Designing a minibinder against a bacteriophage protein

The target is a bacteriophage protein from Rhodospirillales, possibly one domain of a longer chain.

Target sequence: MPAEYQIYRVPLDAAGADDIRIEANYFKLLWAGTLDANGRPAVKDLAAMIEVSIGTAVDDYIPMGINTLVSGKASRYKLRWNAQPGKWAFILISLIDPRTAAIQVDAPPTSQIVTQAMGSSLAASAATIGVAASQVVAASGTRQKLTVKNNSASAIVYLGADNAVTSASGFPLGPGEGFTFEGTQAAVWAIASAAATDVRILAEG

Starting binder, 72 residues: DFYYEYPEEITRQAKKIGKVNAKKAYELLKQFFPNIKMSEKEILKLLRILFPKESKSKLKKVAKGVIELINQ

Folding the sequences together gives this model.
């Protein structure tokens, strides 16, 4: 069954645009600001904004501040935004009137299709790491999924969040093992049990 | 057609302006939307939403003046 509404998380770190093709009756900027360590709304930013062009016949962008609501049937929502480092926007695109359903940033959807903007690219890379911690993946505001694979036949790779990762603290990947991060935009650091350890990365964005 | 409902504060300040001119419109938009770029057409559309009782011809002149102030 089609979802009654969708909530999109839009990273504002770099200037961007999106083109969402969905039939709906309402658009609302629910919230914008910083996120906490768990990815939840932290500090609201009343100056944060996105611009939206609704419909297919006119490319007229209108700014949306927090709680701006647009009513009207449409099948296409074009978004654009200037860089707003550290900020995220939560937007609602809905068949139902959000005022009657009391939809909030933390409210569960009435019907569930979990959607983000679909990724449009895959990036593959390799890193050679050793017994000193090094960054294998940079932070990225546009990354949706990240797979890191230990491509060594014999070494162990330990994943961590920063240069303090050790073989005692890191998440281990044995020979040939990989791990998929389901939405982290943070940098990934690693240390290996041996010099010249081959790590492979696949990023979806 | 689409119906836009902006937060009460910008709407309240727009109503307080009364007779809008380019300088007043520019200061209102700068206060609430400092991080956006808008064309004259987009500004006109926004001004028609914020000042629905003003004529389109007046708001076209206001939008042109806002663009001139932005480009200073």
């Amino acid at each position: 069954m089609p979802a009654e509404y969708q909530i999109y998380r839009v990273p504002l770190d770099a200037a961007g645009a999106d083109d969402i093709r969905i039939e709906a009756n309402y658009f609302k900027l629910l919230w914008a600001g910083t996120l906490d360590a768990n990815g939840r709304p932290a500090v609201k930013d009343l100056a944060a904004m996105i611009e939206v062009s609704i419909g297919t016949a006119v490319d007229d962008y209108i700014p949306m501040g927090i709680n701006t609501l647009v009513s009207g049937k449409a099948s296409r929502y074009k978004l654009r935004w200037n860089a707003q480092p550290g900020k995220w926007a939560f937007i609602l695109i809905s068949l139902i009137d959000p005022r009657t359903a009391a939809i909030q940033v933390d409210a569960p959807p009435t019907s569930q299709i979990v959607t983000q903007a679909m990724g449009s690219s895959l990036a593959a890379s390799a890193a050679t790491i050793g017994v000193a911690a090094s960054q294998v993946v940079a932070a990225s505001g546009t990354r949706q999924k990240l797979t890191v694979k230990n491509n060594s036949a014999s070494a162990i790779v330990y994943l961590g969040a920063d240069n303090a990762v050790t073989s005692a603290s890191g998440f281990p990947l044995g020979p040939g093992e990989g791990f998929t991060f389901e939405g982290t935009q943070a940098a990934v650091w690693a240390i290996a049990s041996a010099a010249a350890t081959d790590v492979r990365i696949l990023a979806e964005g | 057609d689409f119906y836009y409902e902006y937060p009460e504060e910008i709407t309240r300040q727009a109503k307080k302006i009364g007779k809008v001119n380019a300088k007043k419109a520019y200061e209102l938009l700068k206060q609430f939307f400092p991080n956006i770029k808008m064309s004259e057409k987009e500004i006109l559309k926004l001004l028609r939403i914020l000042f629905p009782k003003e004529s389109k011809s007046k708001l076209k002149k206001v939008a042109k003046g806002v663009i001139e102030l932005i480009n200073q």

The site runs across several target strands and their neighbouring loops. It includes nonpolar residues such as Met49, Ile62, Pro63 and Val70, and charged ones such as Glu51, Asp60, Arg80 and Arg99. All structures and outcomes here are computed, and none comes from an experiment.

The starting binder pairs a short strand with the target's backbone at Leu69 and Ser71, while a loop and its third helix lie around target Pro63. Each step makes substitutions in the reference, the best design so far.

What happens if binder Asp1 changes to Leu? The aspartate, at the tip of the chain, only grazes target Ser71 and Gly72.

Result: the variant scores below the reference and is dropped. It cannot be placed reliably on the target. An exposed chain end may prefer a polar residue, but such faint contacts do not explain the loss.

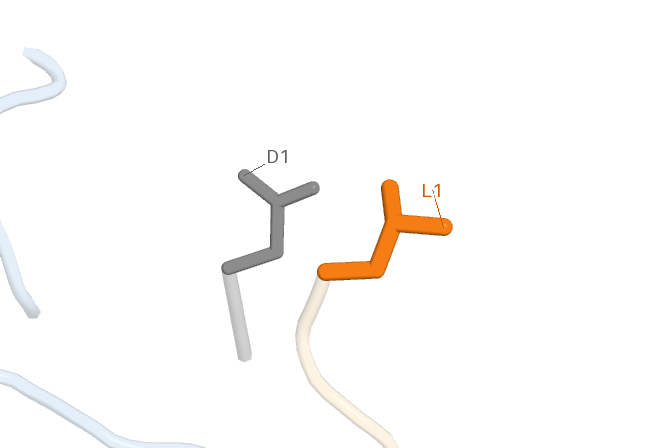
Binder Asp1 to Leu, with the old side chain gray and the new orange; target residues, blue in close-ups, are too distant to appear here. In every panel, a dashed line is a polar contact in that particular model; the text follows the consensus of the predictions, so the two can differ.

How does the binder fare with Phe2 to Asp and Ile36 to Asp? Phe2 rests against target Ile54, Val70, Gly72 and Ala74, and Ile36, in the loop, against Met49, Glu51 and Pro63.

Result: predicted binding is weaker, and the reference stays. No dependable model of the complex emerges. Putting charges on largely nonpolar patches probably costs hydration without compensation, though the two effects cannot be separated.

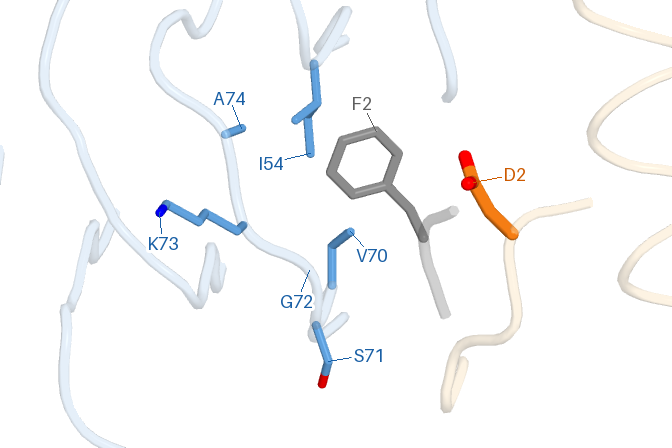
Binder Phe2 to Asp, overlaid on the earlier pose beside target Ile54, Val70, Gly72 and Ala74.

What about Ile36 to Met with Lys37 to Thr? Binder Ile36 touches target Met49, Glu51 and Pro63, while Lys37 uses its backbone to hydrogen bond with target Arg80.

Result: the pair is favored by the calculation and enters the reference. Met36 touches only target Met49. Thr37 hydrogen bonds to target Glu51 through both backbone and side chain, also bonds to Arg80, and rests against Asn82. Binder Asn35 gains contact with target Met49 and Gln84. A short hydroxyl side chain plausibly suits this polar patch, but the credit belongs to the pair.

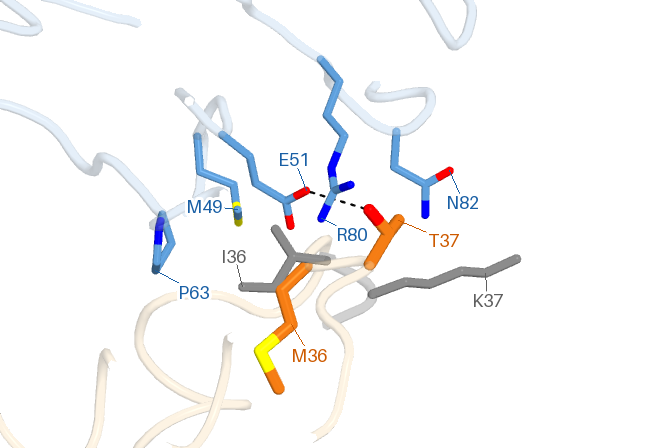
Binder Lys37 to Thr and Ile36 to Met, with target Met49, Glu51, Pro63, Arg80 and Asn82.

What follows from Met38 to Leu and Lys45 to Tyr? In the binder's loop, Met38 lies on target Pro63. On its third helix, Lys45 lies along target Asp60 and Ile62, forming a salt bridge with the aspartate.

Result: the variant scores about level with the reference and is not kept. Leu38 reaches target Glu51, Tyr61 and Pro63, and Tyr45 retains the packing without the salt bridge. A gain and a loss may cancel, or both may matter little.

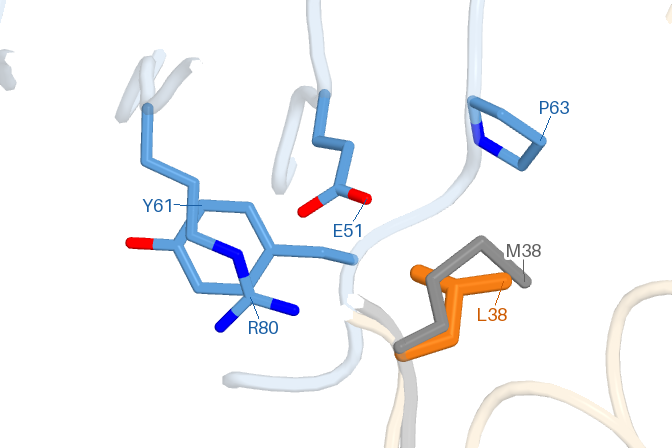
Binder Met38 to Leu, with target Glu51, Tyr61, Pro63 and Arg80.

And if the only substitution is Met38 to Lys? This puts a charge where the binder's methionine meets target Pro63.

Result: it outperforms the reference in silico and is carried forward. Lys38 has no lasting contact with the target, but its neighbours shift. Binder Met36 reaches target Pro63, and Thr37 loses its bond to target Arg80. Binder Glu42 leaves target Asp60 and its backbone bond with Tyr61, moving against the like-charged Glu51. These mixed changes do not readily explain the gain.

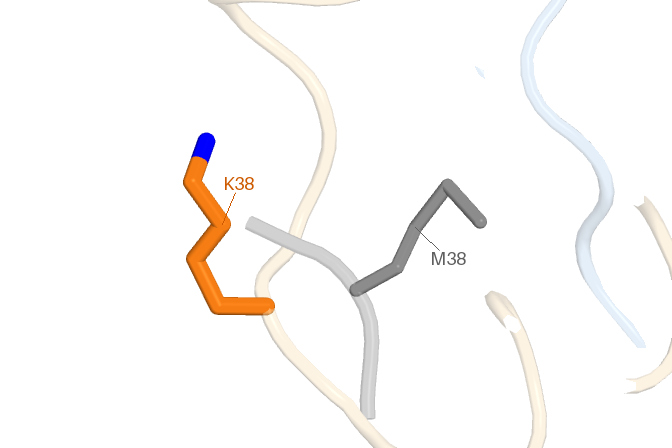
Binder Met38 to Lys, with the old binder overlaid on the new pose and no target residue near enough to draw.

What is the effect of changing Tyr3, Tyr4 and Met36 each to Asp? In the binder's strand, Tyr3 pairs backbones with target Ser71, and Tyr4 covers target Ile62 and Val70. Met36 sits on target Met49 and Pro63.

Result: this design scores far below the reference and is discarded. Its position on the target is uncertain. The added charges probably spoil nonpolar packing, and aspartate is also a poor strand former.

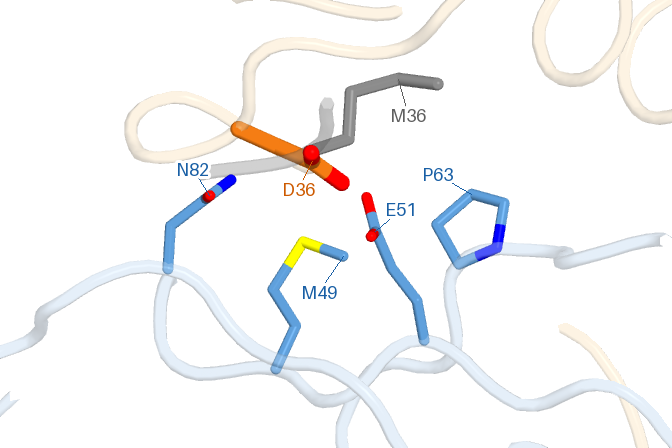
Binder Met36 to Asp, overlaid on the earlier pose beside target Met49, Glu51, Pro63 and Asn82.

How do Thr37 to Tyr, Lys41 to Leu and Glu42 to Arg fare together? Binder Thr37 hydrogen bonds to target Glu51, and Lys41 just brushes target Asp59 and Asp60. Glu42 lies against target Glu51, Tyr61 and Pro63 and forms a salt bridge with Arg80.

Result: the calculation strongly disfavors the set, so the reference stands. Tyr37 lies against target Glu51, Arg80 and Asn82 but lacks threonine's side-chain bond, and Leu41 makes no stable contact. Arg42 pairs with target Glu51 while approaching the positive Arg80. That repulsion or the lost hydrogen bond may contribute, as may binder Ile49 leaving target Ile62.

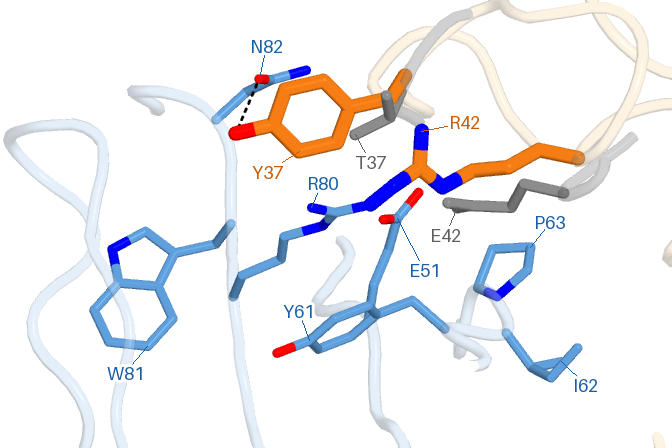
Binder Glu42 to Arg and Thr37 to Tyr, with target Glu51, Tyr61, Pro63, Arg80 and Asn82.

What comes of Asp1 to Ser, Gln13 to Glu and Asn35 to Tyr? Binder Asp1 skims target Ser71 and Gly72, and Gln13, on the first helix, has no regular target partner. Asn35, in the loop, touches target Met49 and Gln84 and hydrogen bonds with Ala47 and Asn82.

Result: predicted binding is stronger, and all three join the reference. Tyr35 spreads over target Ala47, Met49 and Gln84, keeps the backbone bond to Asn82 and adds a hydrogen bond to Lys87. Ser1 and Glu13 gain no contacts, so the broad ring is the likeliest cause, although this step does not isolate it.

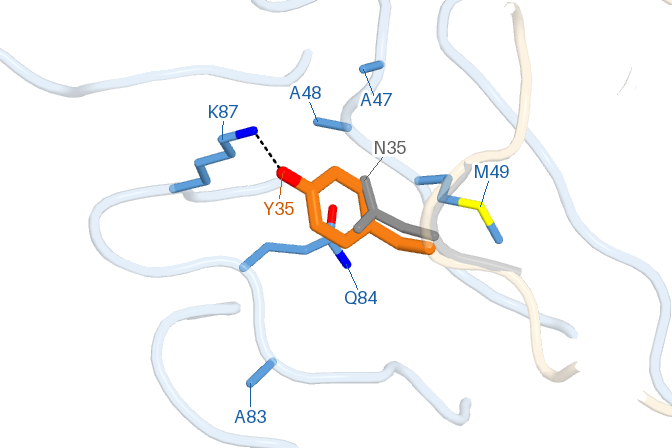
Binder Asn35 to Tyr, with target Ala47, Met49, Gln84 and Lys87.

Where do Phe2 to His and Met36 to Phe lead? Binder Phe2 occupies the target patch of Ile54, Val70, Gly72 and Ala74, while Met36 spans target Met49 and Pro63.

Result: the pair is predicted to be very harmful and is set aside. His2 loses target Ala74 but bonds to the backbone of Lys73. Phe36 retains methionine's partners and adds target Glu51, while binder Ile49 slips off target Ile62. Histidine may be too polar for its patch, or phenylalanine too bulky for the loop.

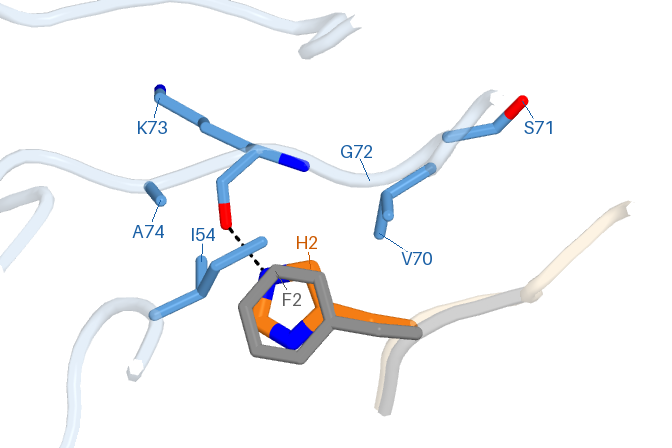
Binder Phe2 to His, with target Ile54, Val70, Gly72, Lys73 and Ala74.

What if Tyr6 changes to Trp and Met36 to Ile? Just past the binder's strand, Tyr6 hydrogen bonds to the backbone of target Pro63 and leans on Thr68. Met36 again starts on target Met49 and Pro63.

Result: the variant underperforms by a wide margin in silico, leaving the reference in place. Trp6 touches target Pro63, Met64 and Thr68 without the hydrogen bond. Ile36 meets only target Met49, and the loop loses other contacts, including Thr37's backbone bond to target Glu51. Either the missing hydroxyl or the loosened loop could be responsible.

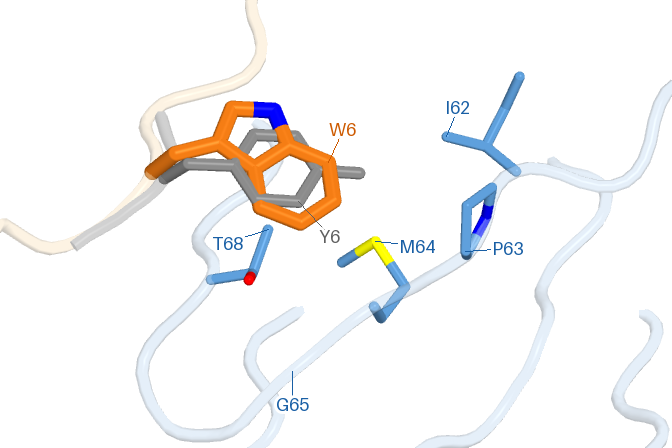
Binder Tyr6 to Trp, with target Pro63, Met64 and Thr68.

How about Glu5 to Lys with Tyr6 to Leu? Binder Glu5 pairs backbones with target Leu69, rests against it and forms a salt bridge with Arg99. Tyr6 engages target Pro63 and Thr68.

Result: predicted binding is much weaker, and neither is kept. Lys5 retains only the backbone pairing, and Leu6 only the contact with target Thr68. Reversing the charge near an arginine is probably costly. Both replacements of Tyr6 remove its hydrogen bond, suggesting that it matters, though neither is made alone.

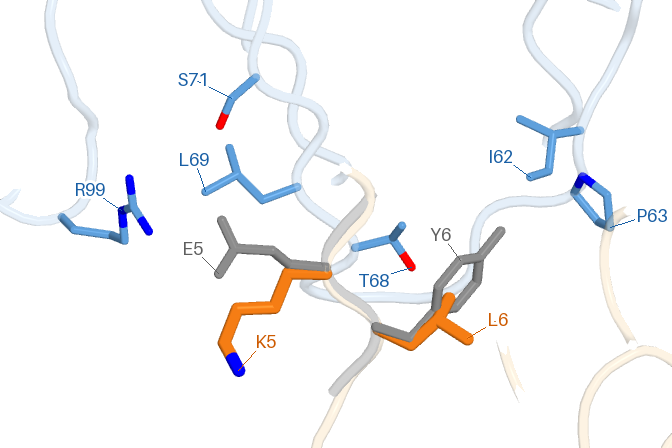
Binder Glu5 to Lys and Tyr6 to Leu, with target Pro63, Thr68, Leu69 and Arg99.

What does Tyr3 to Met do? This binder strand residue shares a backbone hydrogen bond with target Ser71.

Result: it is predicted to be harmless but brings no advantage, so Tyr3 stays. Met3 makes the same bond, which presumably depends more on strand shape than on the side chain.

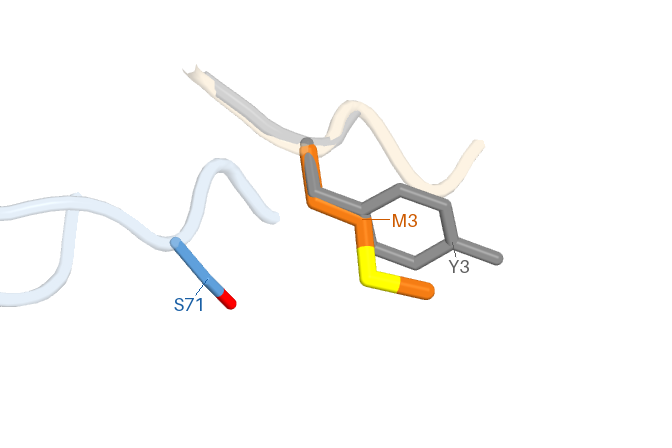
Binder Tyr3 to Met, with target Ser71.

What happens with Ile10 to Leu and Ser57 to Glu? They sit on the binder's first and fourth helices, and neither touches the target consistently.

Result: the variant scores above the reference and replaces it. The new residues also lack persistent target contacts, but binder Phe33 now reaches target Met64. A subtle adjustment of the fold is possible, as both new residues favor helices, but the contacts leave the cause open.

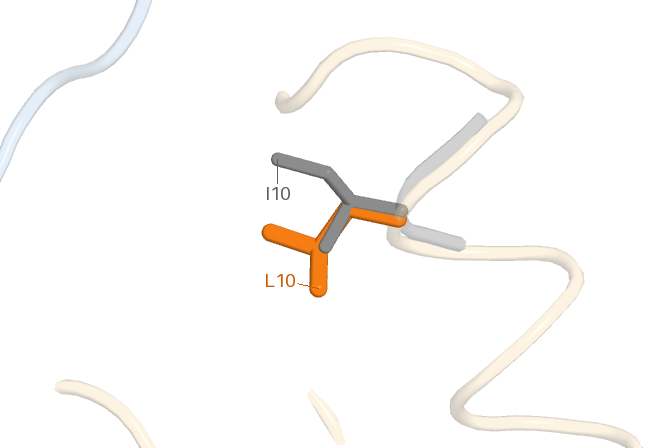
Binder Ile10 to Leu, with no target residue near enough to draw.

How does Phe33 to Met compare? The ring of this binder loop residue lies over target Met49, Pro63 and Met64.

Result: it scores far below the reference, and Phe33 remains. Met33 touches the same residues, so the partners alone do not explain the drop. A rigid, flat ring probably fills this surface or braces the loop better than a flexible chain.

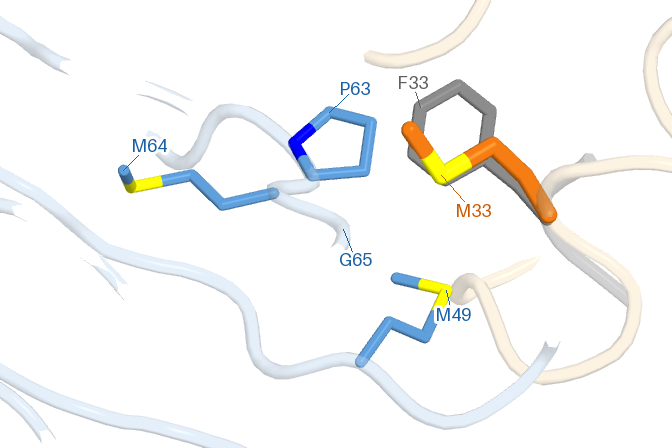
Binder Phe33 to Met, with target Met49, Pro63, Met64 and Gly65.

What about Glu42 to Ser? The binder's glutamate lies against target Tyr61, Ile62 and Pro63, bridging to Arg80 while close to the negative Glu51.

Result: predicted binding is essentially unchanged, and the reference keeps Glu42. Ser42 simply hydrogen bonds to the backbone of target Tyr61. That bond and relief from repulsion may offset the lost salt bridge and packing.

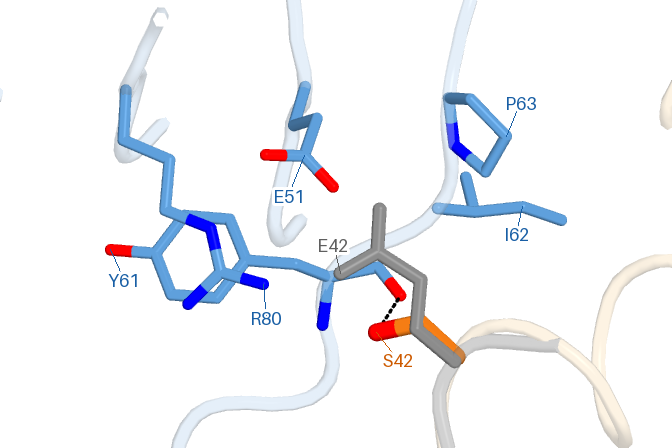
Binder Glu42 to Ser, with target Glu51, Tyr61, Ile62, Pro63 and Arg80.

What follows from Lys45 to Trp? The binder's lysine runs along target Asp60 and Ile62, making a salt bridge with Asp60 and a hydrogen bond to its backbone.

Result: the substitution is disfavored by the calculation and is not adopted. Trp45 touches target Asp60, Tyr61 and Ile62 but makes neither polar link, and binder Ile49 loses target Ile62. Binder Lys41 takes over the salt bridge, apparently without making up the difference. Since tyrosine at position 45 is tolerated alongside Leu38, tryptophan's bulk may matter more than the missing charge.

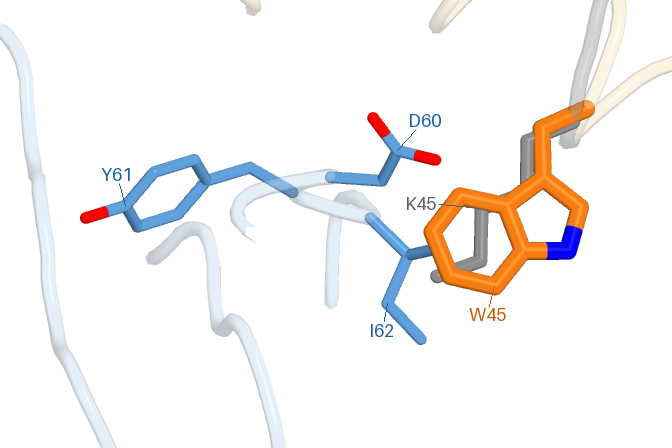
Binder Lys45 to Trp, with target Asp60, Tyr61 and Ile62.

The best design overall carries Asp1 to Ser, Ile10 to Leu, Gln13 to Glu, Asn35 to Tyr, Ile36 to Met, Lys37 to Thr, Met38 to Lys and Ser57 to Glu. It scores far above the start, and its interface is predicted with confidence.

Final sequence: SFYYEYPEELTREAKKIGKVNAKKAYELLKQFFPYMTKSEKEILKLLRILFPKESKEKLKKVAKGVIELINQ

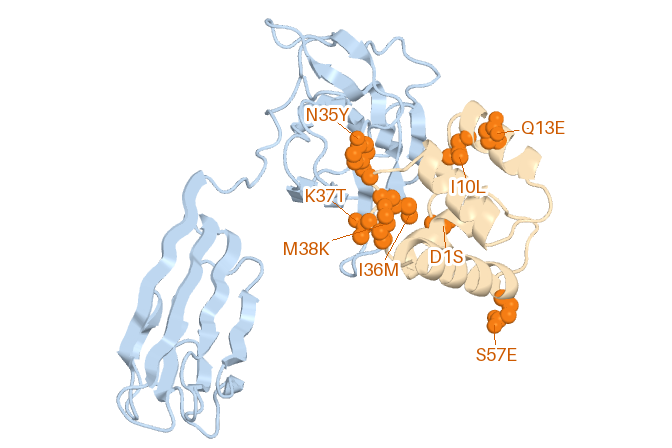
The final complex, with the target pale blue, the binder pale orange and side chains that differ from the start as orange spheres.

Against this target, the predictions favor a binder strand paired with target Leu69 and Ser71, with Phe2 and Tyr4 covering the nonpolar surface around target Val70. They favor keeping an acidic residue at position 5 for target Arg99 and tyrosine at 6 for the backbone of target Pro63, though this evidence comes from combined substitutions. Position 3 accepts tyrosine or methionine.

In the binder's loop, the clearest preference is for the ring of Phe33 over target Met49, Pro63 and Met64. The favored designs also have aromatic Tyr35, flexible nonpolar Met36, the hydroxyl of Thr37 facing target Glu51, and lysine at 38. On the third helix, position 42 accepts glutamate or serine, and lysine at 45 suits target Asp60. The predictions argue against aspartate on the nonpolar patches, against combinations that place positive charge beside target Arg80 or Arg99, and against trading hydrogen-bonding side chains at 6, 37 or 45 for much larger rings merely to touch more of the target.